# Mutating a nanobody against a DUF4248 domain-containing protein

The surface covered by the starting nanobody was mostly helical: a stretch of small hydrophobic side chains flanked by a lysine and a glutamate, with a histidine and another lysine nearby. It belonged to a DUF4248 domain-containing protein from Bacteroides pyogenes. All structures and outcomes here came from a structural model, so they are plausible predictions that no experiment has checked.

Target sequence: MKTLTTYEINGFKPFSELAKEYFPNYATTSASAKRMRKDIQKNAVLRAELEAAHYTMQTTMLSPEMQRIIYKHWGMPKMRLALT

Starting nanobody: QVQLVESGGGLVQAGGSLRLSCTASGRTFSINAMAWFRQAPGKEREFLATVMWSDGSTYYMDSVKGRFTISRDKGKNTVYLQMDSLKPEDTAVYYCTAVLRDEPSLNYWGQGTQVTVSS

Residues are numbered sequentially along each chain, not by an antibody scheme. At the outset, the binder's CDR1 reached target V45 and H73, its CDR2 lay over V45, E49, A52, K72 and H73, and its CDR3 met K42 through V45. Framework residues also packed against the helix running from A44 to A52. Each mutant was made from, and compared with, the current lead, initially this starting design.

## Y to L at position 59, V to K at 99, S to F at 105 and N to Q at 107

Binder Y59 rested on target E49 and A52, V99 on N43 and V45, and S105 on K42, while N107 packed on A44 and hydrogen-bonded to its backbone. Changing all four gave a far poorer predicted binder. The model could not place it reliably, and no single mutation could be blamed.

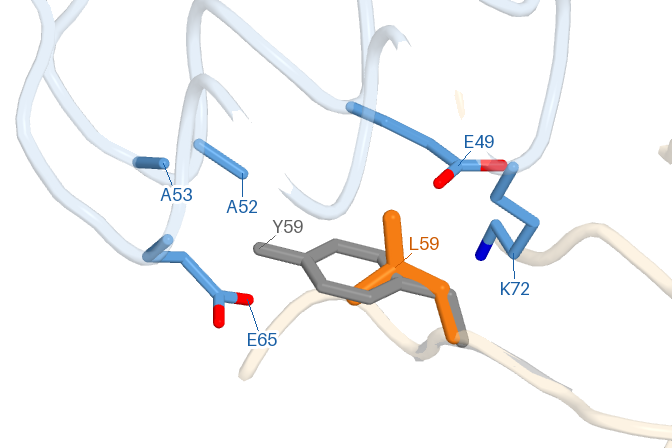
Y to L at position 59, overlaid on the earlier pose near target E49 and A52, with the old side chain gray, the new one orange and target residues blue. Dashes in these pictures mark polar contacts in a single prediction; a bond that most other predictions lack is treated as absent in the text.

## Y to E at position 59

Here the only mutation replaced the binder tyrosine lying across target E49 and A52. Predicted affinity decreased sharply, and no convincing pose emerged. Losing the ring probably cost useful packing, and a carboxylate beside E49 may have added repulsion.

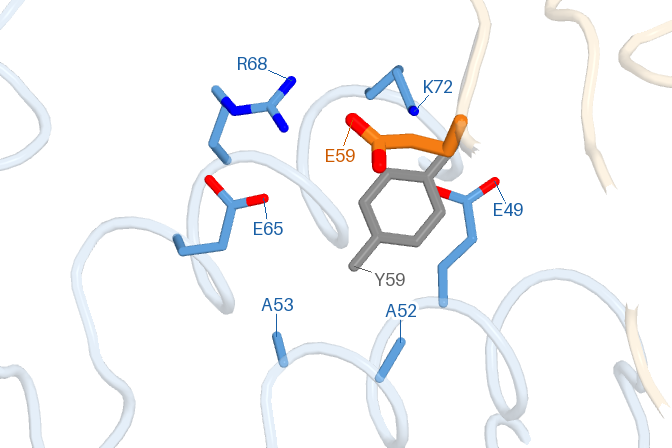
Y to E at position 59, overlaid on the earlier pose beside target E49, A52 and K72.

## A to L at position 33 and V to T at 99

Binder A33 only grazed target H73, whereas V99 packed against N43 and V45. This mutant ranked far higher and became the current lead.

L33 reached both V45 and H73, while T99 kept just a faint contact with N43. Binder F37 gained packing on V45, although M52 lost H73, Y59 lost A52 and S105 lost K42. Leucine plausibly filled space that alanine had left empty, but the two mutations were not tested separately.

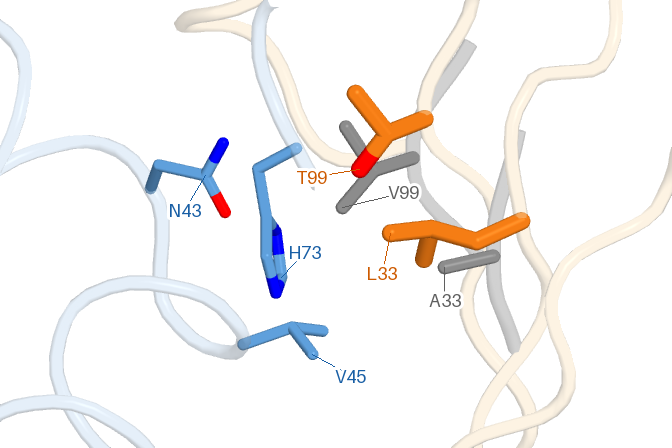
A to L at position 33 and V to T at 99, with target N43, V45 and H73.

## L to M at position 33 and Y to A at 59

In the current lead, L33 spanned target V45 and H73, and Y59 leaned on E49. Predicted binding was greatly reduced by this pair, leaving no dependable pose. Methionine is more flexible than leucine and alanine removes the tyrosine ring, so either could have loosened the fit.

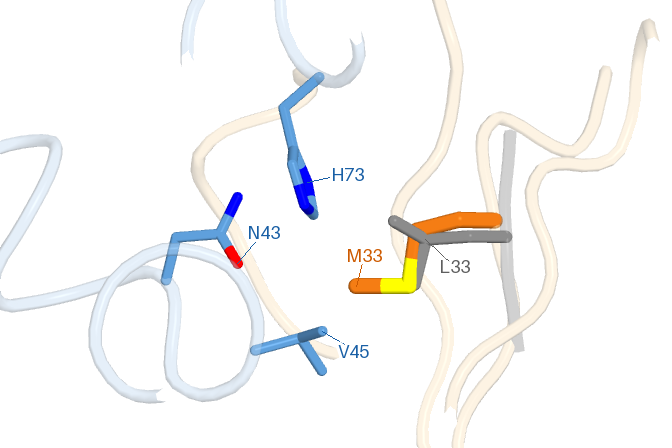
L to M at position 33, with target N43, V45 and H73.

## P to R at position 104

The binder's proline packed on target W74, and its backbone hydrogen-bonded to N43. Arginine was predicted to improve binding, and this mutant took over as the current lead.

R104 kept both interactions and added a backbone hydrogen bond with W74. Neighboring S105 regained packing on K42 but lost a hydrogen bond to D39. The extra bond and a long side chain lying against the tryptophan were likely contributors to the gain.

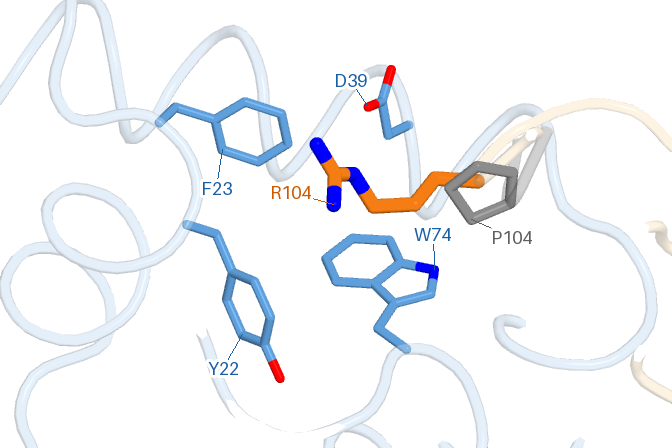
P to R at position 104, among target Y22, F23, D39 and W74.

## N to D at position 32, Y to N at 59, R to Y at 104 and N to T at 107

Binder N32 hydrogen-bonded to the backbone of target H73, Y59 packed on E49, R104 engaged N43 and W74, and N107 held A44. The quadruple mutant ranked much lower.

It did form new hydrogen bonds: N59 to E49, Y104 to R80 and T107 to the K42 backbone. However, D32 scarcely reached H73, and position 104 lost its bond with W74. Elsewhere L33 left H73, A35 left V45 and T50 lost its bond to E49. The new polar contacts apparently could not repay these losses.

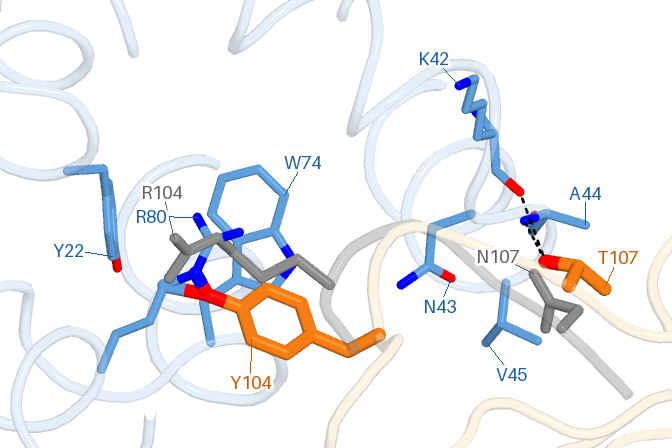
R to Y at position 104 and N to T at 107, with target K42, N43, A44, W74 and R80.

## T to S at position 50

Binder T50 packed on target V45 and hydrogen-bonded to E49. With serine, predicted binding was essentially unchanged, so the current lead stayed. S50 preserved the hydrogen bond and gave up the packing, suggesting that the threonine methyl contributed little.

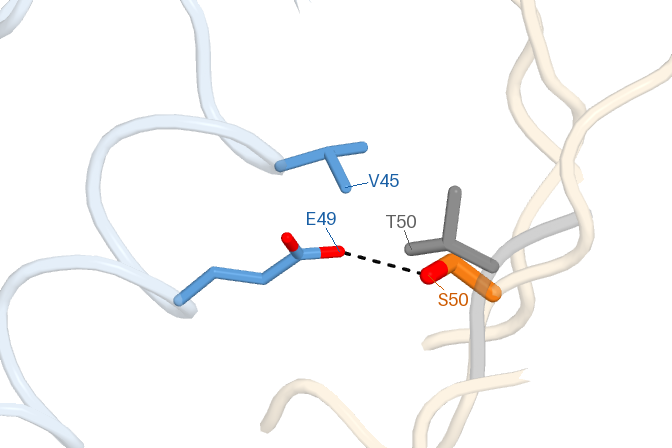
T to S at position 50, next to target V45 and E49.

## A to Q at position 35 and Y to A at 59

The binder's small A35 sat against target V45, and Y59 against E49. Together these mutations were predicted to impair binding severely, and the complex could not be modelled with confidence. Glutamine may have crowded V45, though the loss of the tyrosine could equally have been responsible.

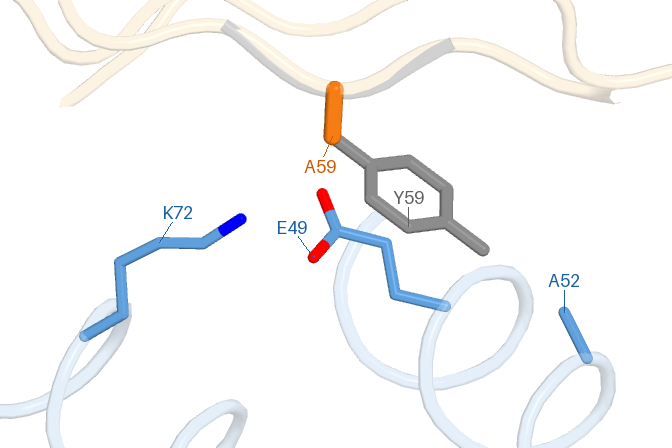
Y to A at position 59, overlaid on the earlier pose near target E49, A52 and K72.

## N to T at position 32, Y to F at 59, T to L at 97 and T to S at 99

Binder N32 bonded to the target's H73 backbone and Y59 packed on E49, while T97 and T99 only brushed V45 and N43, respectively. The result was a much poorer predicted binder.

F59 still packed on E49, but T32 and S99 made no lasting contact, and L97 merely skimmed A44 and V45. Although N107 gained a bond to the K42 backbone, the L33–H73, A35–V45 and T50–E49 contacts disappeared. A looser CDR1 was one possible cause, and the value of the tyrosine hydroxyl remained unresolved.

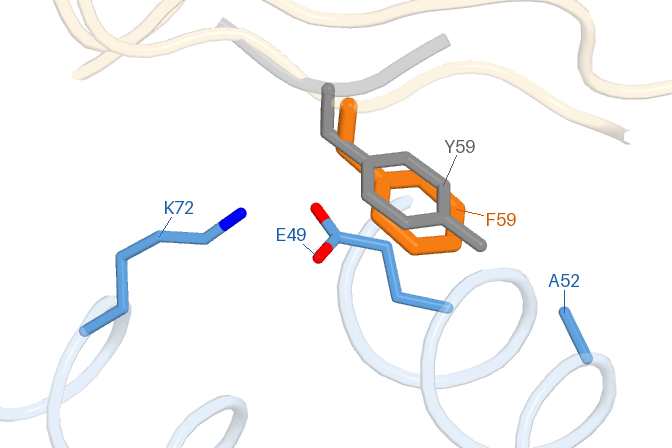
Y to F at position 59, with target E49, A52 and K72.

## N to I at position 32

This mutation replaced the binder asparagine that hydrogen-bonded to the backbone of target H73. Predicted affinity decreased. I32 made only glancing contact with K72 and H73; binder N107 gained a bond to N43, and F47 lost packing on V45. Isoleucine seemed to surrender the hydrogen bond without supplying close packing in return.

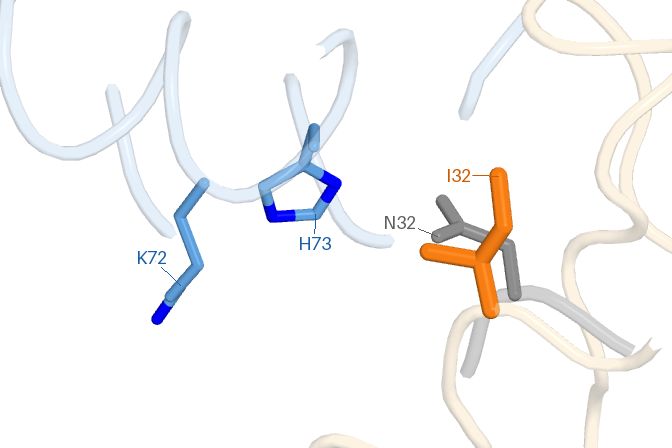
N to I at position 32, beside target K72 and H73.

## S to Y at position 105 and N to F at 107

Binder S105 nestled against target D39 and K42, and N107 packed on A44 while bonding to its backbone. With both made aromatic, the mutant ranked far lower and had no reliable pose. The rings may have been too bulky here, and phenylalanine cannot make asparagine's side-chain hydrogen bonds.

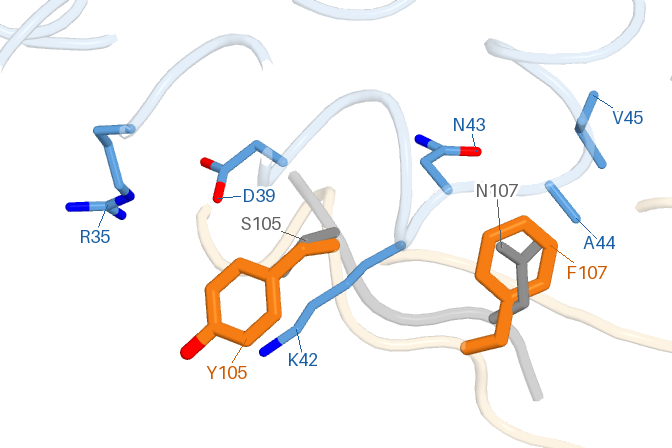
S to Y at position 105 and N to F at 107, with target D39, K42, N43, A44 and V45.

## N to Y at position 32 and T to S at 99

Binder N32 supplied the bond to the target's H73 backbone, and T99 lay at the fringe of N43. Predicted binding was strongly reduced.

Y32 both packed on and hydrogen-bonded to H73, and S99 lightly touched V45. But the binder shifted, pulling L33 off H73 and both F47 and T50 off V45. Accommodating the ring may have displaced these contacts, though the serine's share was unknown.

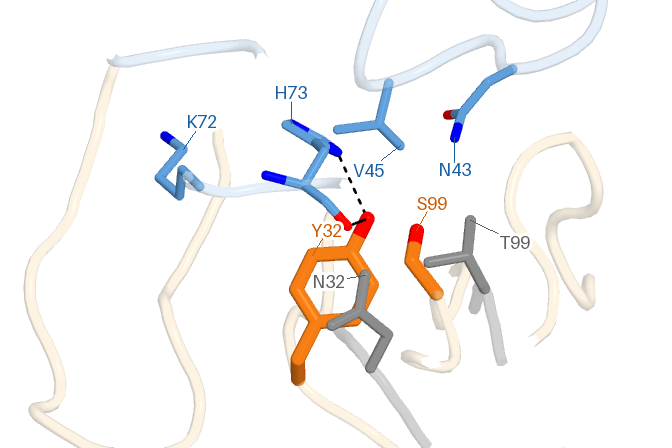
N to Y at position 32 and T to S at 99, with target N43, V45, K72 and H73.

## N to L at position 32, T to I at 50, S to T at 105 and L to K at 106

Binder N32 bonded to the target's H73 backbone, T50 packed on V45 and bonded to E49, and S105 rested on D39 and K42. L106 had no consistent target contact. This combination was a better predicted binder and became the current lead.

L32 packed on H73 and I50 on E49, each replacing a hydrogen bond with nonpolar contact. T105 kept the serine's partners, and K106 stayed clear of the target. Binder F37 traded A44 for A48, L33 and A35 lost V45, N107 gained a bond to N43, and R104 came near the like-charged R35. Leucine, which branches farther from the backbone, may have fitted position 32 better than isoleucine had, but none of the four mutations could be credited individually.

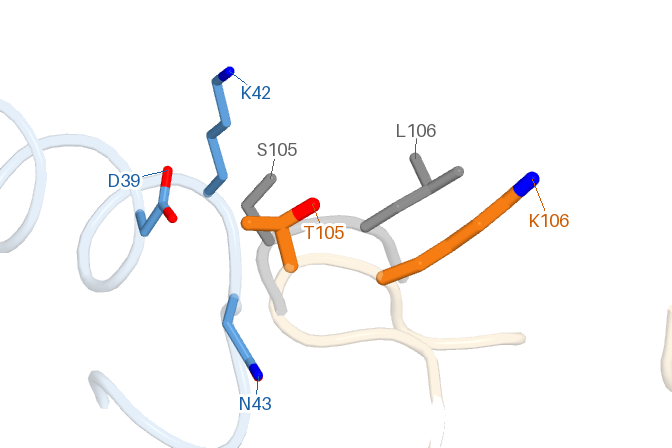
S to T at position 105 and L to K at 106, near target D39, K42 and N43.

## L to E at position 33

Binder L33 now packed on target H73 alone. Glutamate was predicted to impair binding drastically, and the model found no trustworthy pose. The likely cost was losing leucine's packing while pushing a charge toward the hydrophobic surface around V45.

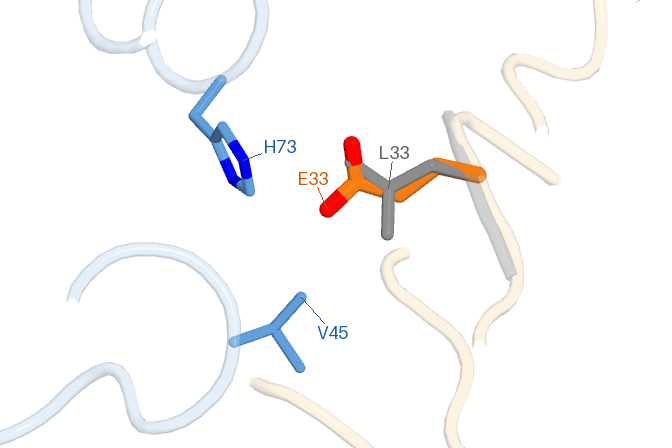
L to E at position 33, overlaid on the earlier pose with target V45 and H73.

## M to W at position 52, R to N at 104, T to L at 105 and N to L at 107

Binder M52 packed on target K72, T105 on D39 and K42, and N107 hydrogen-bonded along N43, A44 and V45. R104 packed on F23, D39 and W74, formed a salt bridge with D39, and kept its backbone bonds with N43 and W74. Predicted affinity decreased steeply when all four were replaced.

The binder adopted a different pose, with W52 on target F12, L105 on Q58, N104 just reaching Q58, and L107 on P14, T60 and M61. Stripping CDR3 of so much polar chemistry probably helped dislodge it from the original site.

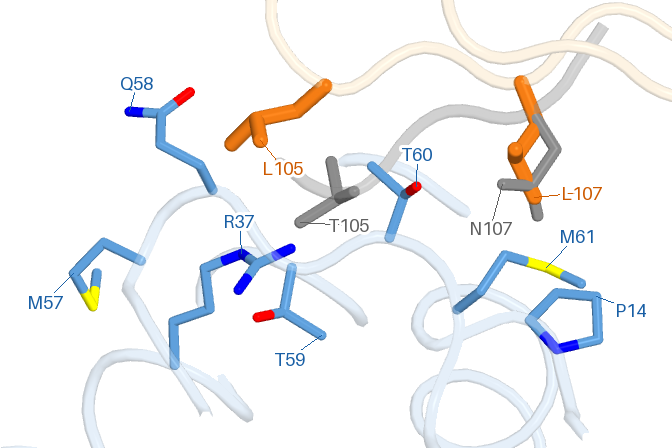
T to L at position 105 and N to L at 107, with the old binder overlaid on the new pose near target P14, Q58, T60 and M61.

## R to K at position 104

Binder R104 lay against target F23 and W74 and paired with D39, close to R35. Lysine, despite carrying the same charge, made a far poorer predicted binder with no credible pose. Arginine's flat guanidinium group probably suited the aromatic rings and the carboxylate better. That was only a partial explanation, since earlier leads had managed with proline.

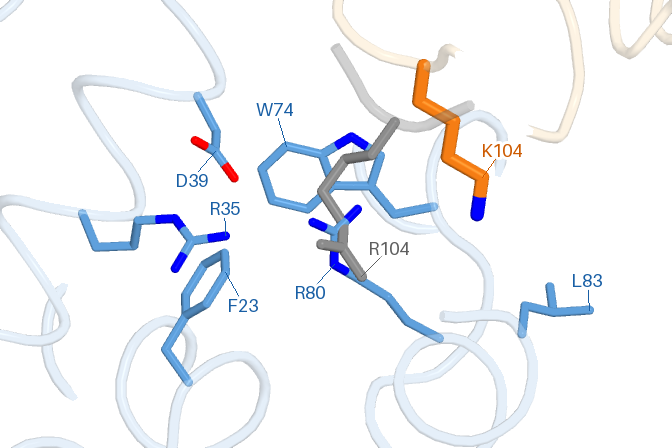
R to K at position 104, among target F23, R35, D39 and W74.

## L to Q at position 33 and R to M at 104

Binder L33 packed on target H73, and R104 engaged F23, D39, N43 and W74. This double mutant ranked much lower and could not be placed with any certainty. Glutamine made a nonpolar position polar, and methionine could not form the salt bridge; either might have been enough.

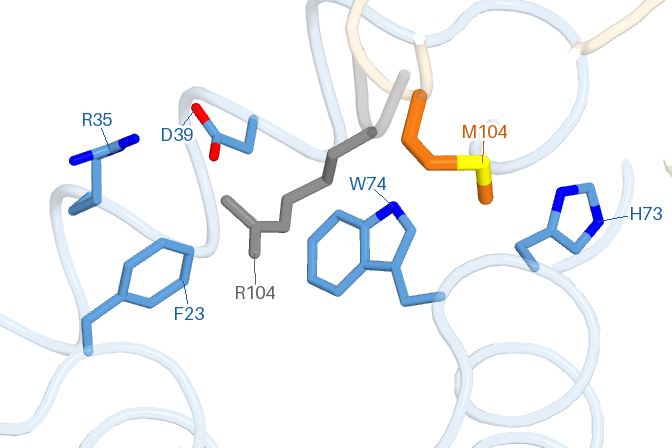
R to M at position 104, overlaid on the earlier pose with target F23, R35, D39 and W74.

## The overall best design

The best design carried N to L at position 32, A to L at 33, T to I at 50, V to T at 99, P to R at 104, S to T at 105 and L to K at 106. It ranked far higher than the starting nanobody, and its interface was modelled with confidence.

Final sequence: QVQLVESGGGLVQAGGSLRLSCTASGRTFSILLMAWFRQAPGKEREFLAIVMWSDGSTYYMDSVKGRFTISRDKGKNTVYLQMDSLKPEDTAVYYCTATLRDERTKNYWGQGTQVTVSS

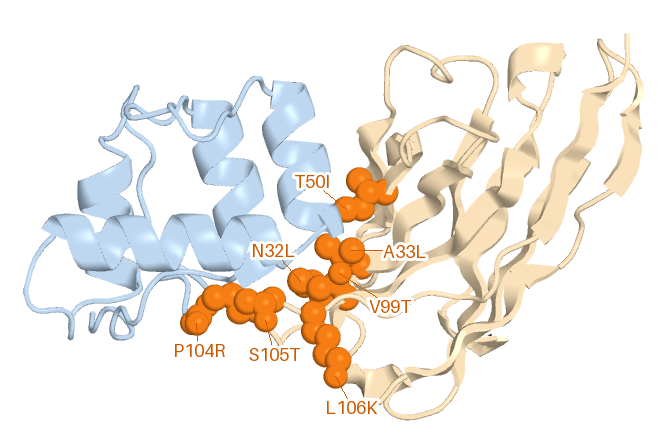
The final complex, with the target pale blue, the binder pale orange and side chains that differ from the start as orange spheres.

## What this target wants from a binder

The predictions favored nonpolar cover over the target's helices. Binder L32 and L33 packed on H73, M52 on K72, and F37, F47, I50, M61 and T97 along V45, A48, E49 and A52. Leucine was preferred at 33, while 50 accepted serine or threonine, and isoleucine in combination.

In CDR3, the model favored arginine at 104 to meet target F23, D39 and W74, a small side chain at 105 against D39 and K42, and asparagine at 107 to hydrogen-bond along N43 to V45. Tyrosine at 59 also looked worth keeping: every mutant lacking it ranked far lower, although only glutamate was tried alone and Y59 was not among the final contacts.

The clearest things to avoid, by these predictions, were glutamate at 33 or 59, lysine at 104 and, less severely, isoleucine at 32. Bulky residues at 35, 105 and 107 were also suspect, but were only tested alongside other mutations.